# Nanobody design against the quinol monooxygenase YgiN

Target, YgiN from the Terrabacteria group: MSRYGMNVKFTAQPGQREALADILLEAAELARPDRDCELYIVHVSDTEPDTIWVNEVWSSKDAHDAALALEETRASIQRAMPLIAGVEAISLLPLGGKGL

Starting nanobody: QVQLVESGGGLVQAGGSLRLSCAASGRISSNYAMGWFRQAQGKEREFVATIIIIFRLPYYTNSVKGRFTISRDDATNTVYLQMNSLKPEDTAIYYCAAQENIPVGELYEPDGYDYWGQGTQVTVSS

Structure prediction before any mutation:
């Protein structure tokens, strides 16, 4: 099965980047025991004050989609939604690398 | 430069089912919300359902919850609306709509959507 990657750019509402990052870090901690989630890193941009980047690698697209369907994941996204001013994502096919 | 094409409308008896399809062409990304509005004769266009594609997160107007299901096929860039237990009140032109970037709080309003299909008629007879 092909691994599945995503780079997700979140733009937070003004003044809300830290709150949004906290929710995303909670999601990363919940994903830690899930072996299908191979990488989930939350970054803040050092040049754009409202920007967060999340890098994800999953064992498959189906594993990623199944995780999004979980009640706990949906609840976290719903808590995050009022803090989000924009979201952009790029789907990727990971070849490997350090950390994987 | 997204084009949306609806299909699957028609005439059905109350209690019946229809599945609407919305095929998207052009440059569409996982960032879009895609969904359905409807307009009954003499009324304003109203929200029915939308799915936030990147989150696989559906939203529904109250009158259709439990009866309608929105879904997405990523391979074909197609969004579906499965409409079960149809009522005469569901009679309307159904429009597919998409918004390119999702501002918080605009999922339910027509003004929040950037692209629109031409509509497909759904008629539910008593």

The target site combines helices bearing Asp65, Leu68, Arg74, Ile77 and Met81 with strands bearing Met6, Phe10 and Ala85 through Ser91. Numbering is sequential along each chain, not an antibody scheme. Changed residues are always the binder's, and the partners they touch are the target's.

All structures are computed, and each change's effect is inferred from the predicted interface rather than measured. Each round modifies the template, the best design so far.

## CDR2 and its flanking loops

Round 1 changes leucine 57 to valine and glutamate 100 to proline. Leu57 rests against Arg74; Glu100 has no steady partner. Predicted affinity falls sharply, and no reliable pose emerges. Proline may distort CDR3.

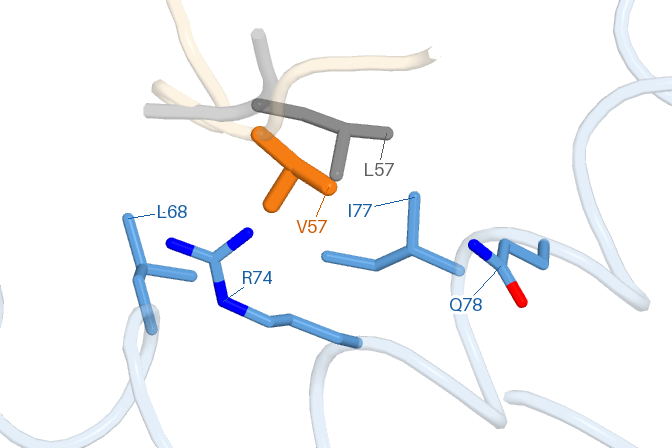
Leucine 57 to valine near target Arg74 and Ile77, with the old side chain gray, the new orange and target residues blue. Dashes in these pictures mark polar contacts in a single prediction; the description keeps to bonds found in a majority of the models.

Round 2 changes asparagine 31 to methionine, arginine 56 to valine and tyrosine 59 to leucine. Arg56 forms a salt bridge with Asp65, while Asn31 grazes Val87 and Tyr59 grazes Met81. Predicted binding is greatly reduced, leaving the pose uncertain. Losing the charge pair may contribute.

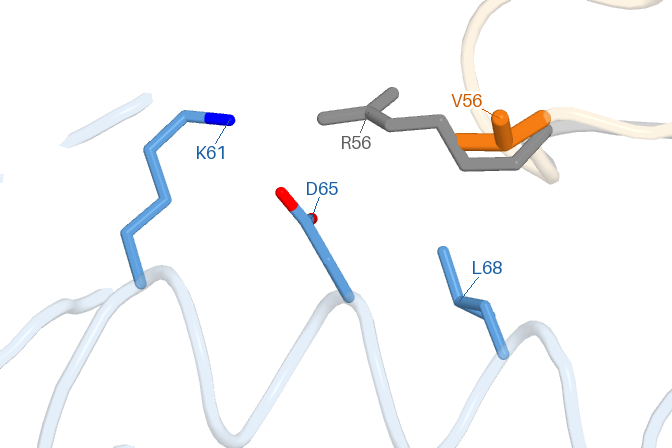
Arginine 56 to valine, overlaid on the earlier pose near target Asp65.

Round 3 changes asparagine 31 to aspartate beside Val87, isoleucine 52 to alanine against Met81, and phenylalanine 55 to histidine against Phe10, Ile77 and Met81. The predicted effect is strongly negative, with no dependable placement. Smaller or more polar residues probably suit this hydrophobic patch poorly.

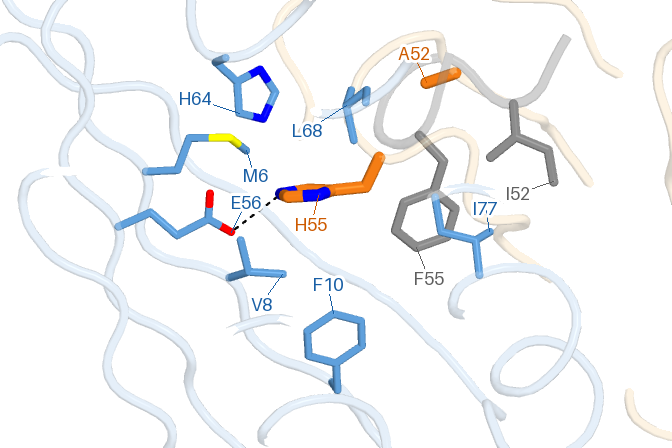
Phenylalanine 55 to histidine and isoleucine 52 to alanine, with target Phe10 and Ile77.

Round 4 changes serine 30 to valine, leucine 57 to valine, proline 103 to isoleucine and glycine 105 to aspartate. Leu57 contacts Arg74, Ser30 brushes Ala89, Pro103 brushes Ala85, and Gly105 lacks a partner. Predicted binding is improved, and this becomes the template. Val30 meets Ala89 and Ser91, Val57 meets Met81, and binder Asn31 and Phe55 gain hydrogen bonds to Val87 and Arg74, though binder Asp74 loses its salt bridge with Lys61. Better strand coverage may explain the gain. Since Val57 is tolerated here, Pro100 is the likelier culprit in round 1.

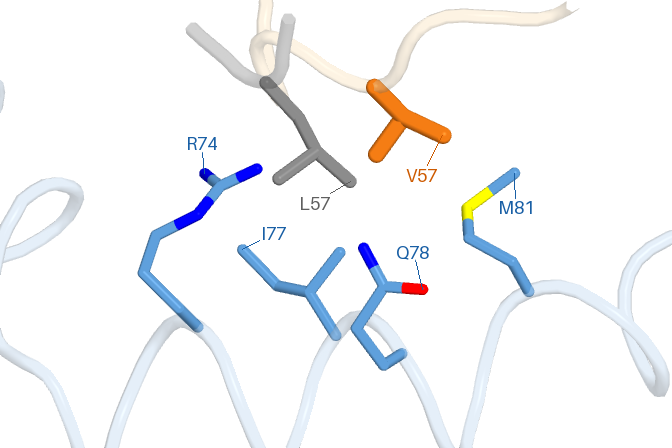
Leucine 57 to valine near target Arg74 and Met81.

## The strand edge and the helices

Round 5 changes isoleucine 54 to phenylalanine, phenylalanine 55 to alanine, isoleucine 102 to tyrosine and valine 104 to tyrosine. Ile54 touches Met6, and Phe55 touches Phe10 and Val87; Ile102 and Val104 pair backbone to backbone with Val87 and Ala85. Predicted affinity falls steeply, without a settled pose. Both loops may lose their fit.

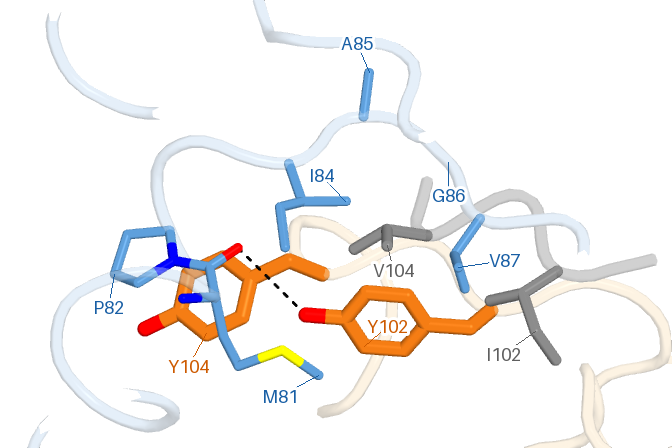
Isoleucine 102 and valine 104 to tyrosine, along target Ile84 through Val87.

Round 6 changes asparagine 31 to arginine, arginine 56 to tyrosine and tyrosine 59 to asparagine. Asn31 hydrogen-bonds to Val87's backbone, Arg56 pairs with Asp65, and Tyr59 skims Met81. The variant is predicted to bind far worse and cannot be placed reliably, perhaps because both polar links are disrupted.

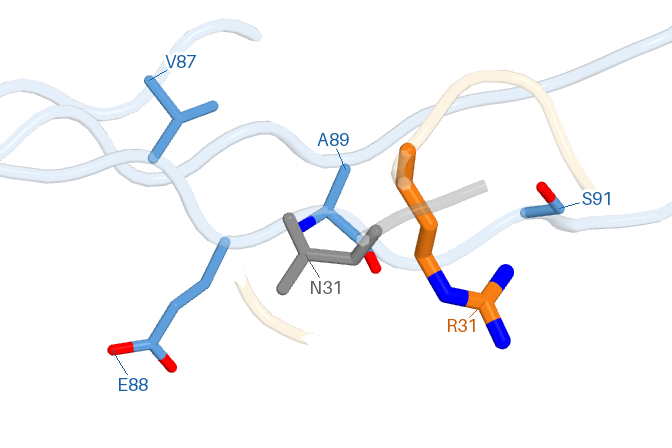
Asparagine 31 to arginine near target Val87, Glu88 and Ala89.

Round 7 changes valine 30 to aspartate, arginine 56 to tryptophan and valine 104 to phenylalanine, whose main partners are Ala89, Asp65 and Ala85 respectively. The predicted effect is negative. Asp30 hydrogen-bonds to Tyr4, Trp56 lies against Asp65 and Leu68, and Phe104 reaches Met81 and Val87. The added packing apparently cannot replace the salt bridge and Val30's contacts.

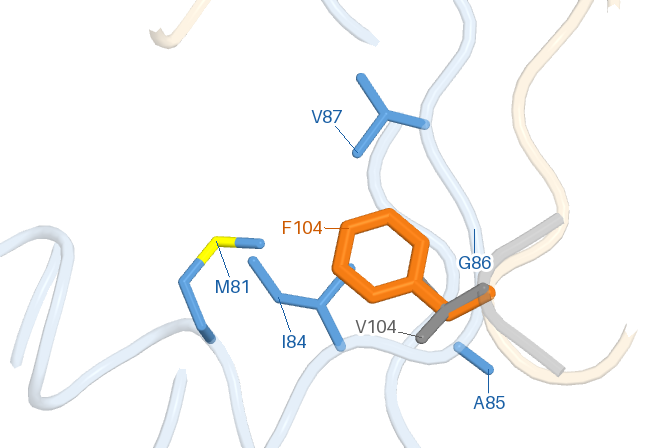
Valine 104 to phenylalanine near target Met81, Ile84 and Val87.

Round 8 changes isoleucine 53 to leucine, arginine 56 to glycine and proline 110 to valine. Only Arg56 has steady partners, Asp65 and Arg74. Predicted binding is reduced. Gly56 merely grazes Arg74, and binder Phe55 loses its backbone hydrogen bond there, suggesting a loosened CDR2.

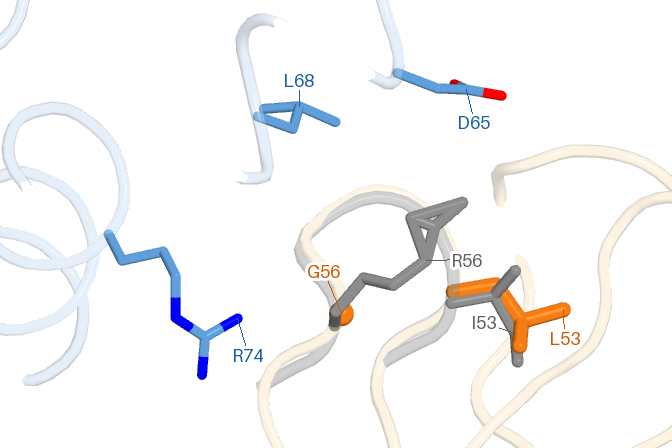
Arginine 56 to glycine and isoleucine 53 to leucine, with target Asp65 and Arg74.

Round 9 changes isoleucine 103 to phenylalanine and valine 104 to tryptophan. Ile103 brushes Ala85 and Gly86; Val104 contacts Ile84 and Ala85. Predicted affinity falls. Both rings find the strand, but the backbone bond to Ala85 disappears and binder Phe55 leaves Phe10. Their bulk may disturb the strand pairing.

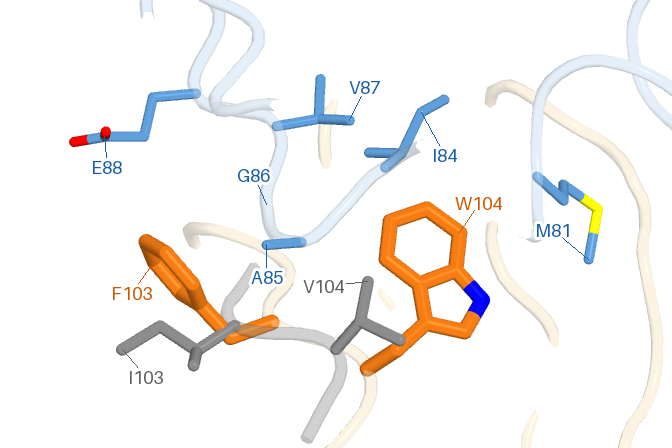
Valine 104 to tryptophan and isoleucine 103 to phenylalanine, along target Ile84 through Glu88.

Round 10 changes phenylalanine 55 to serine, against Phe10 and Val87, and tyrosine 59 to tryptophan, at the fringe of Met81. The pair is predicted to weaken binding greatly, and the pose is unresolved. Serine probably leaves a hydrophobic space unfilled.

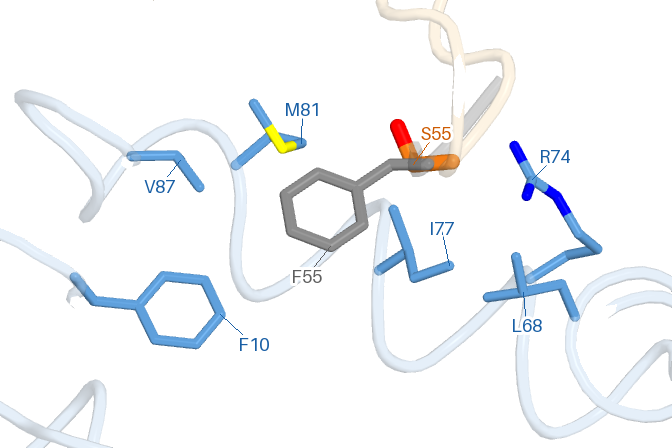
Phenylalanine 55 to serine, overlaid on the earlier pose near target Phe10 and Val87.

Round 11 changes isoleucine 54 to valine and asparagine 101 to glycine, which touch Met6 and Glu88 respectively. The predicted effect is positive, and both changes carry forward. Val54 keeps Met6 and adds Ala89, Gly101 skims Val87, and binder Asn31 shifts its hydrogen bond to Ala89's backbone. Smaller residues may let the loops settle against the strands.

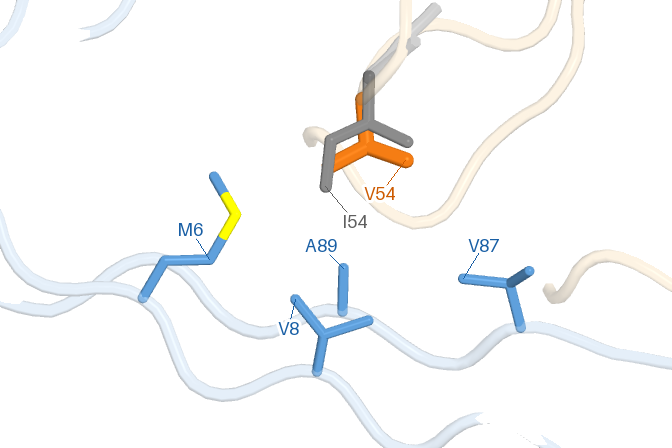
Isoleucine 54 to valine near target Met6 and Ala89.

Round 12 changes valine 30 to tyrosine, arginine 56 to alanine and valine 57 to tryptophan. Val30 contacts Ala89, Arg56 pairs with Asp65, and Val57 brushes Arg74 and Ile77. This design is predicted to bind worse. Tyr30 hydrogen-bonds to Lys61 and Asp65, and Trp57 spreads from Arg74 to Met81, yet the lost salt bridge may outweigh both.

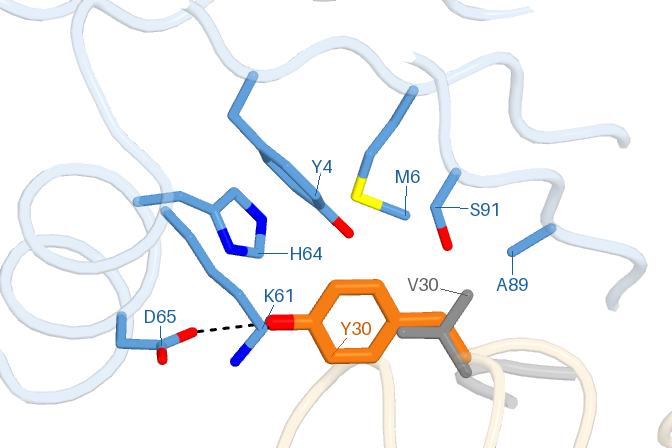
Valine 30 to tyrosine near target Tyr4, Lys61 and Asp65.

Round 13 changes valines 30, 54 and 57 to isoleucine and phenylalanine 55 to aspartate. The valines border Ala89, Met6 and Arg74 respectively; Phe55 contacts Phe10, Ile77 and Val87. Predicted affinity falls drastically, with no credible pose. Burying a charge is likelier to blame than the conservative isoleucines.

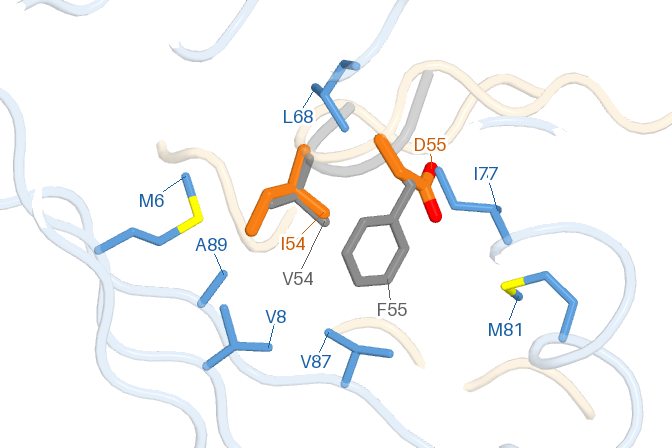
Phenylalanine 55 to aspartate and valine 54 to isoleucine, overlaid on the earlier pose near target Met6 and Ile77.

## The periphery

Round 14 changes glutamate 106 to leucine, glutamate 109 to lysine and aspartate 111 to glutamate, none in steady contact with the target. Predicted affinity rises, and the template takes all three. They still lack partners, although binder Val30 gains Ile90. Direct contacts do not explain the result.

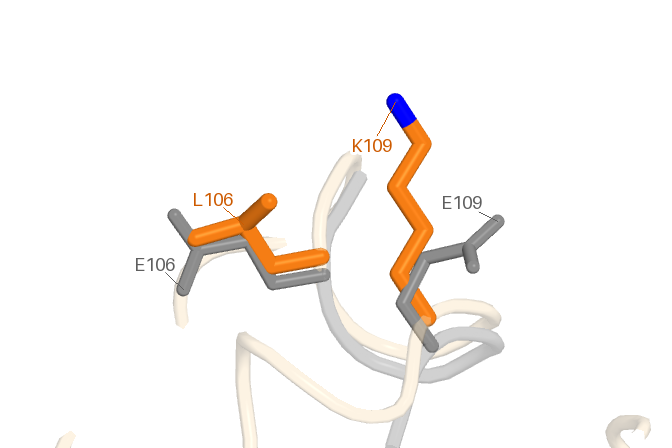
Glutamate 106 to leucine and glutamate 109 to lysine, with no target residue close enough to draw.

Round 15 changes serine 29 to aspartate and proline 58 to threonine, both without steady partners. The pair is predicted to strengthen binding and is kept. Neither engages the target, and binder Asn31 loses a hydrogen bond to Glu88, so the gain is unexplained.

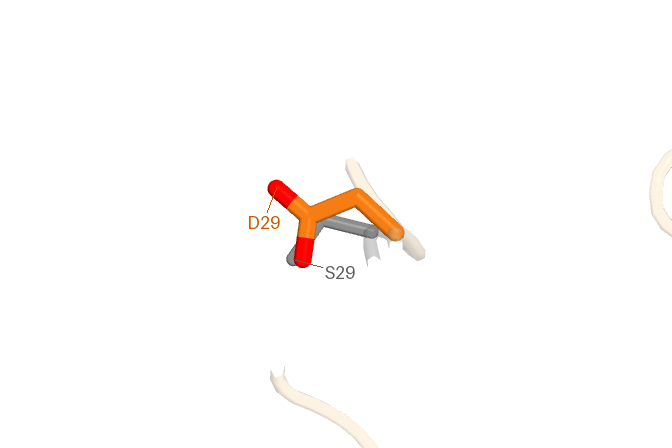
Serine 29 to aspartate, with no target residue close enough to draw.

## The hydrophobic patch and its borders

Round 16 changes phenylalanine 55 to isoleucine and glycine 101 to valine. Phe55 sits among Phe10, Ile77 and Val87, and Gly101 grazes Val87. Predicted binding is severely reduced. Ile55 reaches only Ile77 and Met81, while Val101 meets Glu88. Hydrophobicity without the ring's reach seems insufficient, though Val101 may contribute.

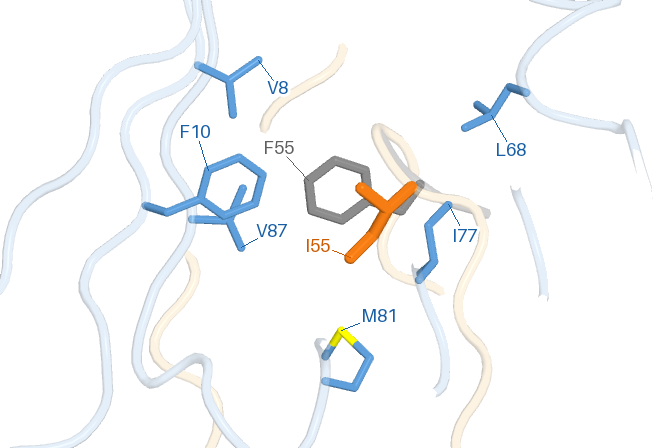
Phenylalanine 55 to isoleucine near target Phe10, Ile77 and Met81.

Round 17 changes arginine 56 to asparagine, isoleucine 102 to tryptophan and isoleucine 103 to alanine. Arg56 contacts Asp65 and Leu68, Ile102 pairs with Val87, and Ile103 brushes Ala85. The predicted effect is strongly negative. Backbone bonds to Arg74 and Val87 survive, but the salt bridge goes. Trp102 reaches Met81 and Ile84, possibly displacing binder Val57 and Val104, which lose those partners.

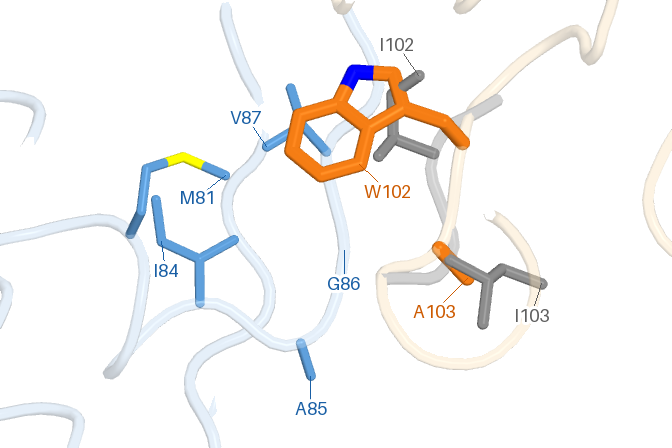
Isoleucine 102 to tryptophan and isoleucine 103 to alanine, near target Met81, Ile84 and Val87.

Round 18 changes asparagine 31 to serine, valine 54 to asparagine, arginine 56 to tyrosine and tyrosine 59 to methionine. Their main partners are Ala89, Met6, Asp65 and, faintly, Met81. The variant is predicted to bind much worse. Ser31 and Asn54 make only glancing contact, Tyr56 leans on Arg74, and Met59 has no partner. Losses on both strands and helices probably add up.

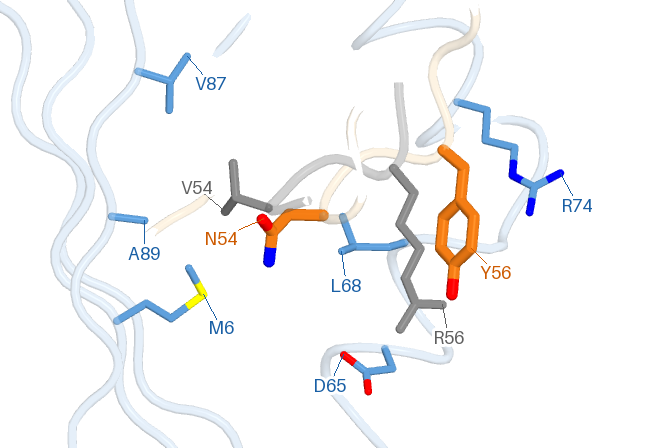
Arginine 56 to tyrosine and valine 54 to asparagine, near target Met6, Asp65 and Arg74.

## The whole interface

The best design carries the changes from rounds 4, 11, 14 and 15, and is predicted to bind far better than the start.

Final nanobody: QVQLVESGGGLVQAGGSLRLSCAASGRIDVNYAMGWFRQAQGKEREFVATIIIVFRVTYYTNSVKGRFTISRDDATNTVYLQMNSLKPEDTAIYYCAAQEGIIVDLLYKPEGYDYWGQGTQVTVSS

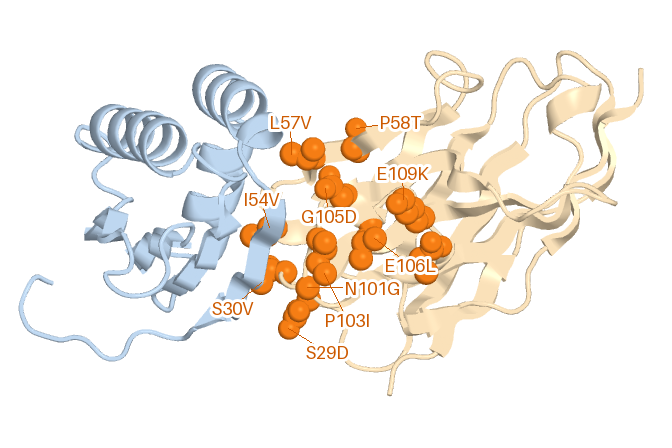
The final complex, with the target pale blue, the binder pale orange and side chains that differ from the start as orange spheres.

The predictions favor phenylalanine at binder position 55, against target Phe10, Ile77 and Val87, and arginine at 56, paired with target Asp65. Every variant replacing either is predicted to bind worse, although neither is changed alone.

Along the strands, they favor compact hydrophobic residues: binder Val30 on target Ala89 and Ile90, Val54 on Met6 and Ala89, and Ile102 and Val104 pairing their backbones with Val87 and Ala85. Binder Asn31 hydrogen-bonds to the strand backbone, and Val57 covers target Met81.

They disfavor small, polar or charged residues at 55, loss of the positive charge at 56, and bulky aromatics at 102 through 104. On this surface, extra contacts from larger side chains do not by themselves raise predicted affinity.